# Mutations in a minibinder against the edge strand of a thioesterase

The surface covered by this binder consists of an exposed β-strand and an adjoining stretch of helix on a thioesterase from Alphaproteobacteria. The binder, an 82-residue miniprotein, laid its first strand alongside the target's strand. All structures described here were modelled, and each outcome reflects a calculation, with no affinity measured by experiment.

Target sequence: MSKDKSQGAQAAPDLTQAGAFKRWTRVTLRFSDQDSLGHINNVAYAAYVEQARVALIDSLMRSRGKEAGIDYILANVVIDYRHEMHFPGAVDVGARLLKIGTKSITSGYGLFKDGVNMATATSVNVFFDPRTKKTVPIPEALREILERELKNA

Starting binder sequence: GDADLVPRRAVIFPFEFRHRGRLRLFEVMLVIDRFRDGSARIRAYARPADAPPDEEPYYAEVPSSSPDARAEAVRALARAVS

Computed backbone of the complex, before any changes:
């Protein structure tokens, strides 16, 4: 009955816009992140997304996830590359929730260098009990935190 | 060439492959390239999830970005890993 309410759903945000994000992780580019062609390699973009993903999810889980004894694993990441990047400098990675499932969350990211959107990404993470190694529904206390984050995103 | 690419996409996910007779968890990365002439390819990489960053990944390449081509790329990686 309560699951029929759709008023919490929002239009899909434009992840190419810095205004879509309130949480930010700055990553300093390393020379070794470049491939032999002088561009930041595709794997490095994934590492920048990972940094922001862990920062977002660990922050949200800090008190309630730890109390519930659950952890999370990555189900997938999709990265859309828009522009090549070059050392030196830093990339700013915006992160936000997009959707909360029964056992999973979907998050969105934007990678920005000097104010230009260089890439966007999405990730799906699934919650599990590290003792049993089985996926679990999001505990209610954690769900309340995640729903508050999604509403305020 | 790379100058002919429209936006490039990567898909990254864990996958278990049989490696030396036992199931082992890998991180798979599929890089999907599309070219202006309408052709496409998937470059596929697999690395054990617990491997040090200097370990060379297993590699496969397939000529397509269709949904069936992603499964073909994973099967090609499975052959390379086995």
């Amino acid at each position: 009955m309560s699951k029929d309410k759709s008023q919490g759903a929002q239009a899909a945000p434009d992840l190419t816009q810095a205004g879509a994000f309130k949480r930010w992780t700055r990553v300093t580019l390393r020379f070794s992140d470049q491939d032999s062609l002088g561009h930041i390699n595709n794997v490095a973009y994934a590492a920048y997304v990972e940094q922001a993903r862990v920062a977002l999810i660990d922050s949200l889980m800090r008190s309630r996830g730890k109390e519930a004894g659950i952890d999370y694993i990555l189900a997938n990441v999709v990265i859309d590359y828009r522009h090549e990047m070059h050392f030196p400098g830093a990339v700013d990675v915006g992160a936000r929730l997009l959707k909360i499932g029964t056992k999973s969350i979907t998050s969105g990211y934007g990678l920005f260098k000097d104010g230009v959107n260089m890439a966007t990404a999405t990730s799906v993470n699934v919650f599990f009990d590290p003792r049993t190694k089985k996926t679990v529904p999001i505990p209610e206390a954690l769900r309340e935190i995640l729903e508050r984050e999604l509403k305020n995103a | 060439g790379d100058a002919d690419l429209v936006p490039r996409r990567a898909v990254i996910f864990p996958f278990e492959f049989r490696h030396r007779g036992r199931l082992r968890l890998f991180e798979v990365m599929l890089v999907i390239d599309r070219f202006r002439d309408g052709s496409a390819r998937i470059r596929a990489y697999a690395r054990p999830a617990d491997a040090p960053p200097d370990e060379e990944p297993y590699y496969a390449e397939v000529p397509s970005s269709s949904p069936d081509a992603r499964a073909e790329a994973v099967r090609a990686l499975a052959r390379a890993v086995s």

In the starting model, binder residues Arg8, Ala10 and Ile12 made backbone hydrogen bonds with target residues Tyr81, Ile79 and Val77, respectively. Arg8 and Ala10 also rested against Tyr81, and Ile12 against Val77. On the other face of the paired strands, the binder's Arg9 and Val11 lay on the target's Val78, and Arg9 formed a salt bridge with Asp80. Met29, from the binder's second strand, met Asn42 and Val43 of the target helix.

Each mutant was built on the running best, initially the starting design, and compared with it. All mutations were in the binder.

## The strand pairing

The first mutant combined arginine 8 to serine, arginine 9 to lysine and arginine 43 to alanine. It was predicted to be harmless but no better, and was not kept. Ser8 lost the backbone hydrogen bond and packing with the target's Tyr81, while Lys9 stayed on Val78 without the salt bridge to Asp80. Binder position 43, which had only grazed the target's Asn42, now made no stable contact. The binder's Ile12 and Met29 both gained packing on the target's Ala46, which may have offset the losses.

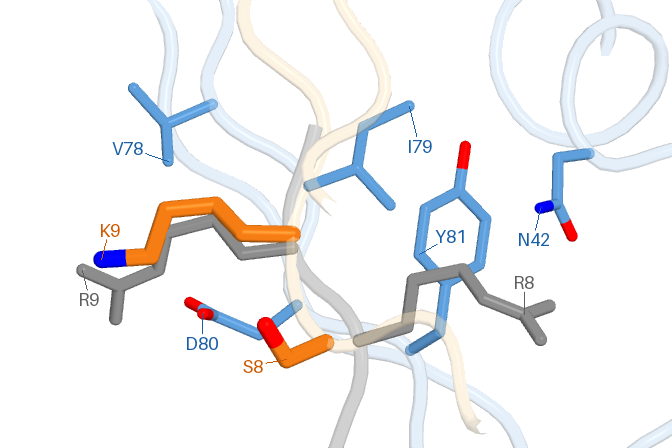
Arginine 9 to lysine and arginine 8 to serine, with old side chains in gray, new ones in orange, and target residues Asn42 and Val78 to Tyr81 in blue. Here and below, any dashes link polar atoms that lie close in one sampled model; the text goes by what most predictions agree on, which may be fewer bonds.

Arginine 8 to tryptophan, arginine 9 to leucine and isoleucine 12 to tryptophan were together strongly disfavored by the calculation. The original residues had engaged the target strand from Val77 to Tyr81, but the mutant could not be placed reliably on the target. Its contacts were therefore unknown, and no single mutation could be blamed.

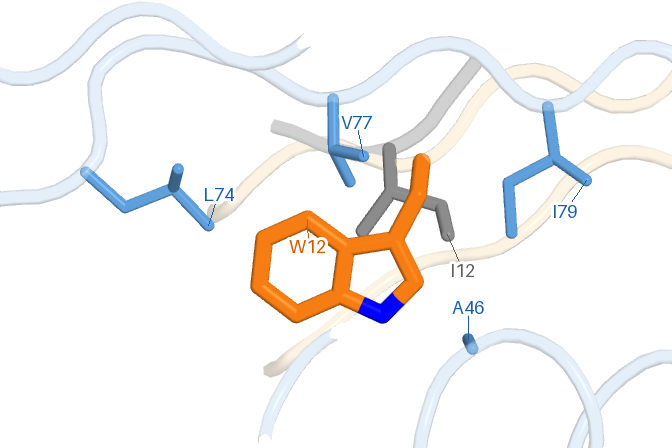
Isoleucine 12 to tryptophan, shown with target residues Ala46, Leu74, Val77 and Ile79.

Isoleucine 12 to glutamine, made alone, came out behind in the prediction. Gln12 kept the backbone hydrogen bond to the target's Val77 but no longer packed against that residue. A polar amide was probably a poor substitute for a branched hydrocarbon beside a valine, even with the main chain still paired.

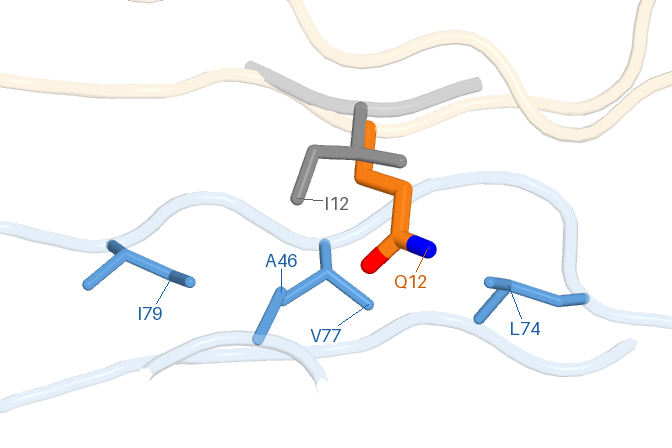
Isoleucine 12 to glutamine, shown with target residues Ala46, Leu74, Val77 and Ile79.

With arginine 9 to tyrosine, predicted binding was much weaker. Arginine had laid its aliphatic stem on the target's Val78 and offered its positive tip to Asp80. The mutant yielded no trustworthy model of the complex, so any explanation was tentative, but a rigid, neutral ring may have been unable to fill either role.

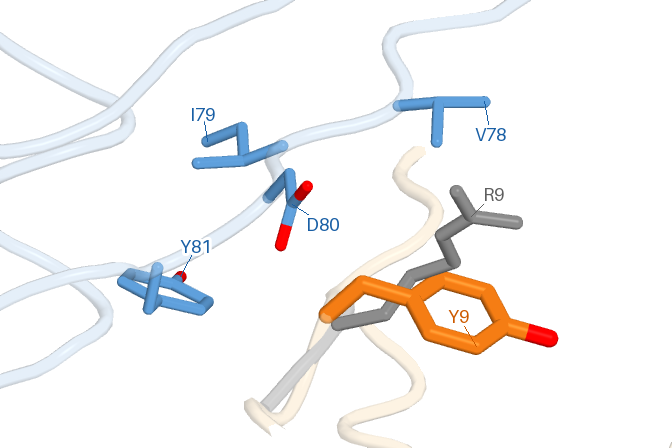
Arginine 9 to tyrosine, shown with target residues Val78, Ile79, Asp80 and Tyr81.

Proline 14 to phenylalanine, further along the same binder strand, was disfavored by the calculation. Pro14 had only brushed the target's Leu74 and Ala75, whereas Phe14 packed on Leu74. The added contact did not account for the decline. Proline restricts the backbone, and that restriction may have mattered more than the new hydrophobic contact.

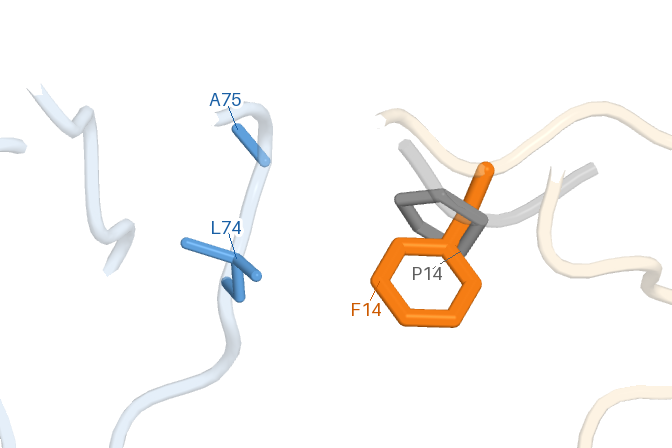
Proline 14 to phenylalanine, shown with target residues Leu74 and Ala75.

Arginine 9 to alanine was predicted to be harmful. The packing on the target's Val78 and the salt bridge to Asp80 both disappeared, leaving only glancing contact with Ile79, Asp80 and Tyr81. Lysine had been tolerated here, albeit alongside other mutations, which suggested that a long, flexible, positive side chain could serve even without a stable salt bridge.

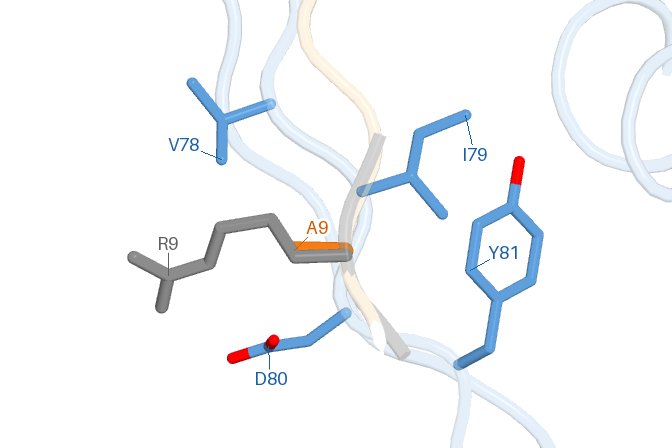
Arginine 9 to alanine, shown with target residues Val78, Ile79, Asp80 and Tyr81.

A mutant carrying arginine 8 to tyrosine, alanine 10 to methionine and methionine 29 to aspartate came out behind in the prediction. Tyr8 retained the backbone hydrogen bond to the target's Tyr81 but not the packing, while Met10 preserved both of alanine's interactions. Asp29 fell away from the target's Asn42 and Val43, as might be expected when a short, charged group replaces a long, hydrophobic one. The binder's Ile12 also lost its packing on Val77. Any of these losses could have contributed.

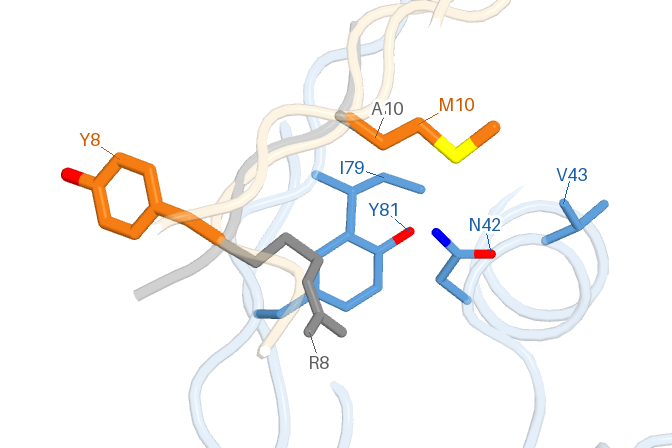
Alanine 10 to methionine and arginine 8 to tyrosine, shown with target residues Asn42, Val43, Ile79 and Tyr81.

## The periphery and the surface around target Tyr81

Glycine 1 to serine, proline 7 to isoleucine and proline 53 to alanine were jointly favored by the calculation, and this mutant became the running best. Loop positions 1 and 53 had no lasting contact with the target before or after. Pro7 had lightly touched the target's Tyr81, and Ile7 did not, so the contacts offered no explanation. Isoleucine suits a β-strand better than proline and might have steadied the start of the binder's first strand, but that mutation was not tested alone.

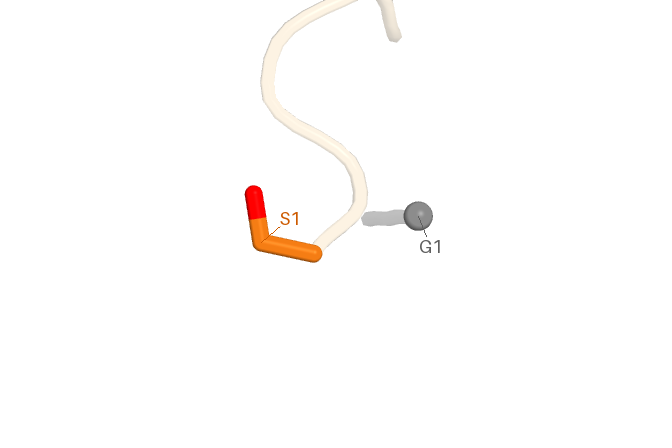
Glycine 1 to serine, with no target residue near enough to be drawn.

On this new background, alanine 10 to threonine fell far behind in the prediction. Thr10 kept the backbone hydrogen bond to the target's Ile79 and the packing on Tyr81, and added a hydrogen bond to Tyr81. However, the binder's Ile12 no longer packed on Val77. The larger side chain may have disturbed the close fit of the strands, at a cost that the extra hydrogen bond did not repay.

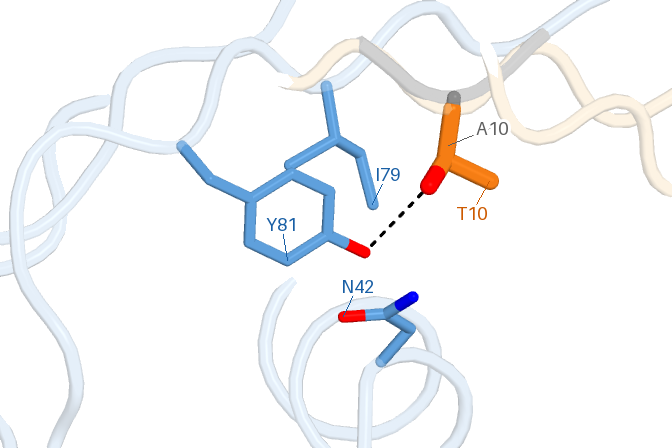
Alanine 10 to threonine, shown with target residues Asn42, Ile79 and Tyr81.

Alanine 3 to proline left the prediction essentially unchanged and was not carried forward. Neither residue made a persistent contact with the target from this position in the binder's N-terminal loop, which was consistent with the neutral result.

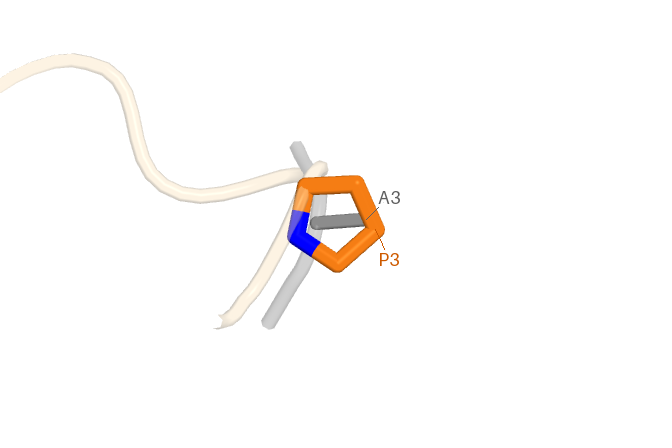
Alanine 3 to proline, with no target residue near enough to be drawn.

Alanine 10 to isoleucine was predicted to be very harmful. Ile10 retained the interactions with the target's Ile79 and Tyr81 and also reached Asn42, while the binder's Met29 lost its own packing on Asn42. Since polar threonine and nonpolar isoleucine each cost a neighboring contact, their added, branched bulk was a likelier cause than polarity.

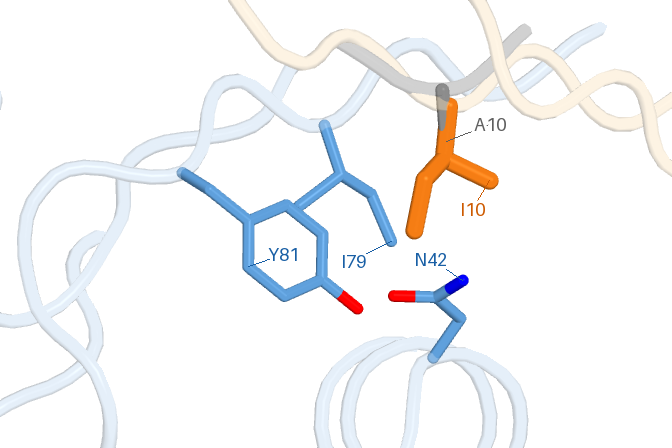
Alanine 10 to isoleucine, shown with target residues Asn42, Ile79 and Tyr81.

## The strand pairing and the adjoining helix

Predicted binding was much weaker for the combination of arginine 8 to lysine, arginine 9 to leucine and methionine 29 to glutamine. Lys8 reproduced arginine's interactions with the target's Tyr81. Leu9, although hydrophobic, lost the packing on Val78 as well as the salt bridge to Asp80, and Gln29 only skimmed Asn42, Val43 and Tyr81. Contacts with the strand and the helix thus deteriorated together, and their effects could not be separated.

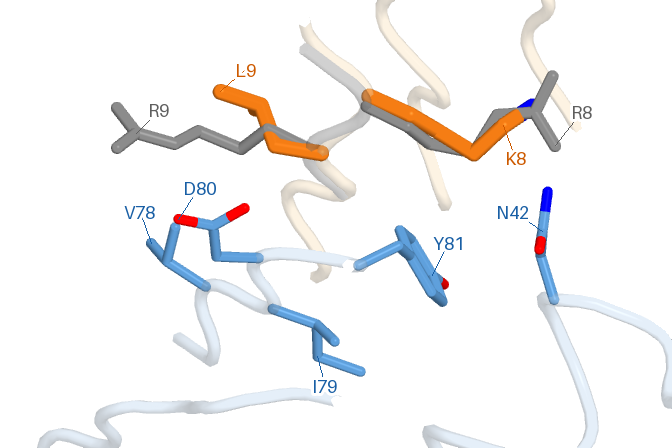
Arginine 8 to lysine and arginine 9 to leucine, shown with target residues Asn42 and Val78 to Tyr81.

Isoleucine 12 to valine, phenylalanine 17 to leucine and serine 82 to arginine were together neutral in the calculation, leaving the running best in place. Val12 maintained both the backbone hydrogen bond and the packing with the target's Val77, suggesting that a slightly smaller branched hydrocarbon sufficed. Binder positions 17 and 82 remained clear of the target, and the binder's Tyr45 gained a contact with Val43 in the helix.

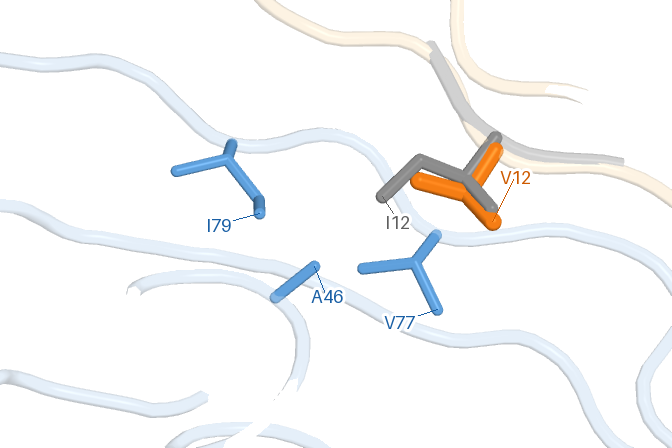
Isoleucine 12 to valine, shown with target residues Ala46, Val77 and Ile79.

The calculation strongly disfavored arginine 8 to leucine combined with alanine 10 to glutamate and valine 31 to threonine. Leu8 and Glu10 kept the earlier backbone bonds and packing, and Glu10 added a hydrogen bond to the target's Tyr81. Thr31 lost valine's faint contact with Asn42, and the binder's Met29 let go of both Asn42 and Val43. The pattern resembled the crowding inferred earlier at position 10, although the glutamate's share was not isolated.

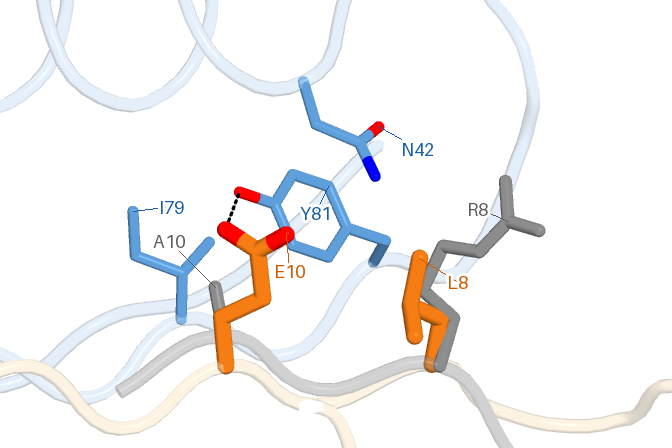
Alanine 10 to glutamate and arginine 8 to leucine, shown with target residues Asn42, Ile79 and Tyr81.

Isoleucine 12 to tryptophan, this time alone, came out far behind in the prediction. Trp12 held the backbone hydrogen bond to the target's Val77 but did not pack on it, and the binder's Met29 lost its packing on Asn42. The indole was probably too large for a site that accommodated isoleucine and valine, so hydrophobicity alone did not appear to be enough.

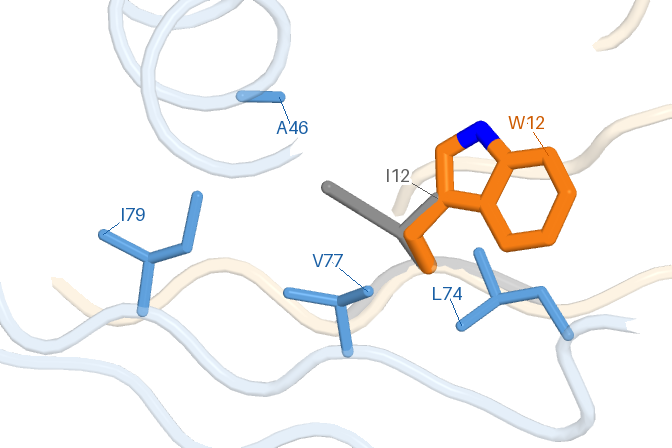
Isoleucine 12 to tryptophan, shown with target residues Ala46, Leu74, Val77 and Ile79.

Proline 63 to arginine, in the binder's fourth strand, came out ahead in the prediction and became the running best. Neither residue contacted the target steadily, so the effect was presumably indirect. The binder's Met29 exchanged its packing on the target's Asn42 for packing on Ala46, and the binder's Tyr45 settled against Val43. Removing a proline from the sheet may have changed how it sat on the helix.

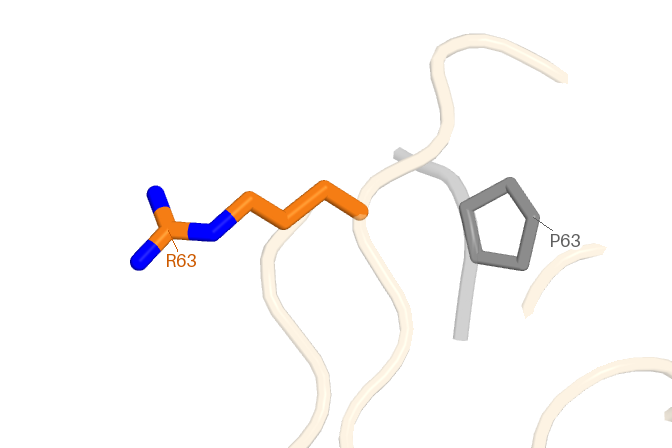
Proline 63 to arginine, with the old binder laid onto the new pose and no target residue near enough to be drawn.

## The complete interface

The best design overall carried glycine 1 to serine, proline 7 to isoleucine, proline 53 to alanine and proline 63 to arginine. It came out far ahead of the starting design in the prediction, with a confidently modelled interface.

Final binder sequence: SDADLVIRRAVIFPFEFRHRGRLRLFEVMLVIDRFRDGSARIRAYARPADAPADEEPYYAEVRSSSPDARAEAVRALARAVS

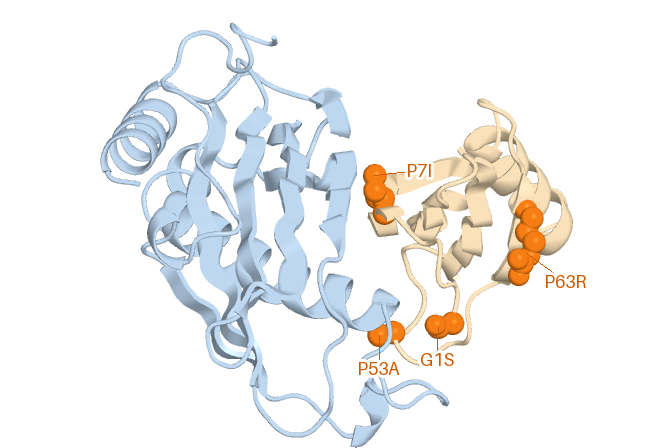
The whole final complex, with the target in pale blue, the binder in pale orange and side chains that differ from the start as orange spheres.

Binder residues 8 to 12 retained their original contacts, and Pro14 packed on the target's Ala75. Over the target helix, the binder's Met29 rested on Val43 and Ala46, Val31 on Asn42, and Tyr45 on Val43.

For this target, the predictions favored a binder strand paired through its backbone with Val77, Ile79 and Tyr81. At binder position 9 they favored a long, positive side chain lying across the target's Val78 toward Asp80. Position 10 did best with small alanine, and position 12 with a compact, branched hydrophobe against Val77. Position 8 appeared more permissive, although it was never mutated alone. Methionine at 29 seemed to suit the helix, with the caveat that its polar replacements were tested only in combinations.

The calculations argued against alanine or tyrosine at position 9, added bulk at 10, polar or oversized residues at 12, and phenylalanine in place of Pro14. An extra hydrogen bond or packing contact was no guarantee of improvement. Both predicted gains came from mutants that left the central interface residues intact and replaced prolines having little or no contact with the target.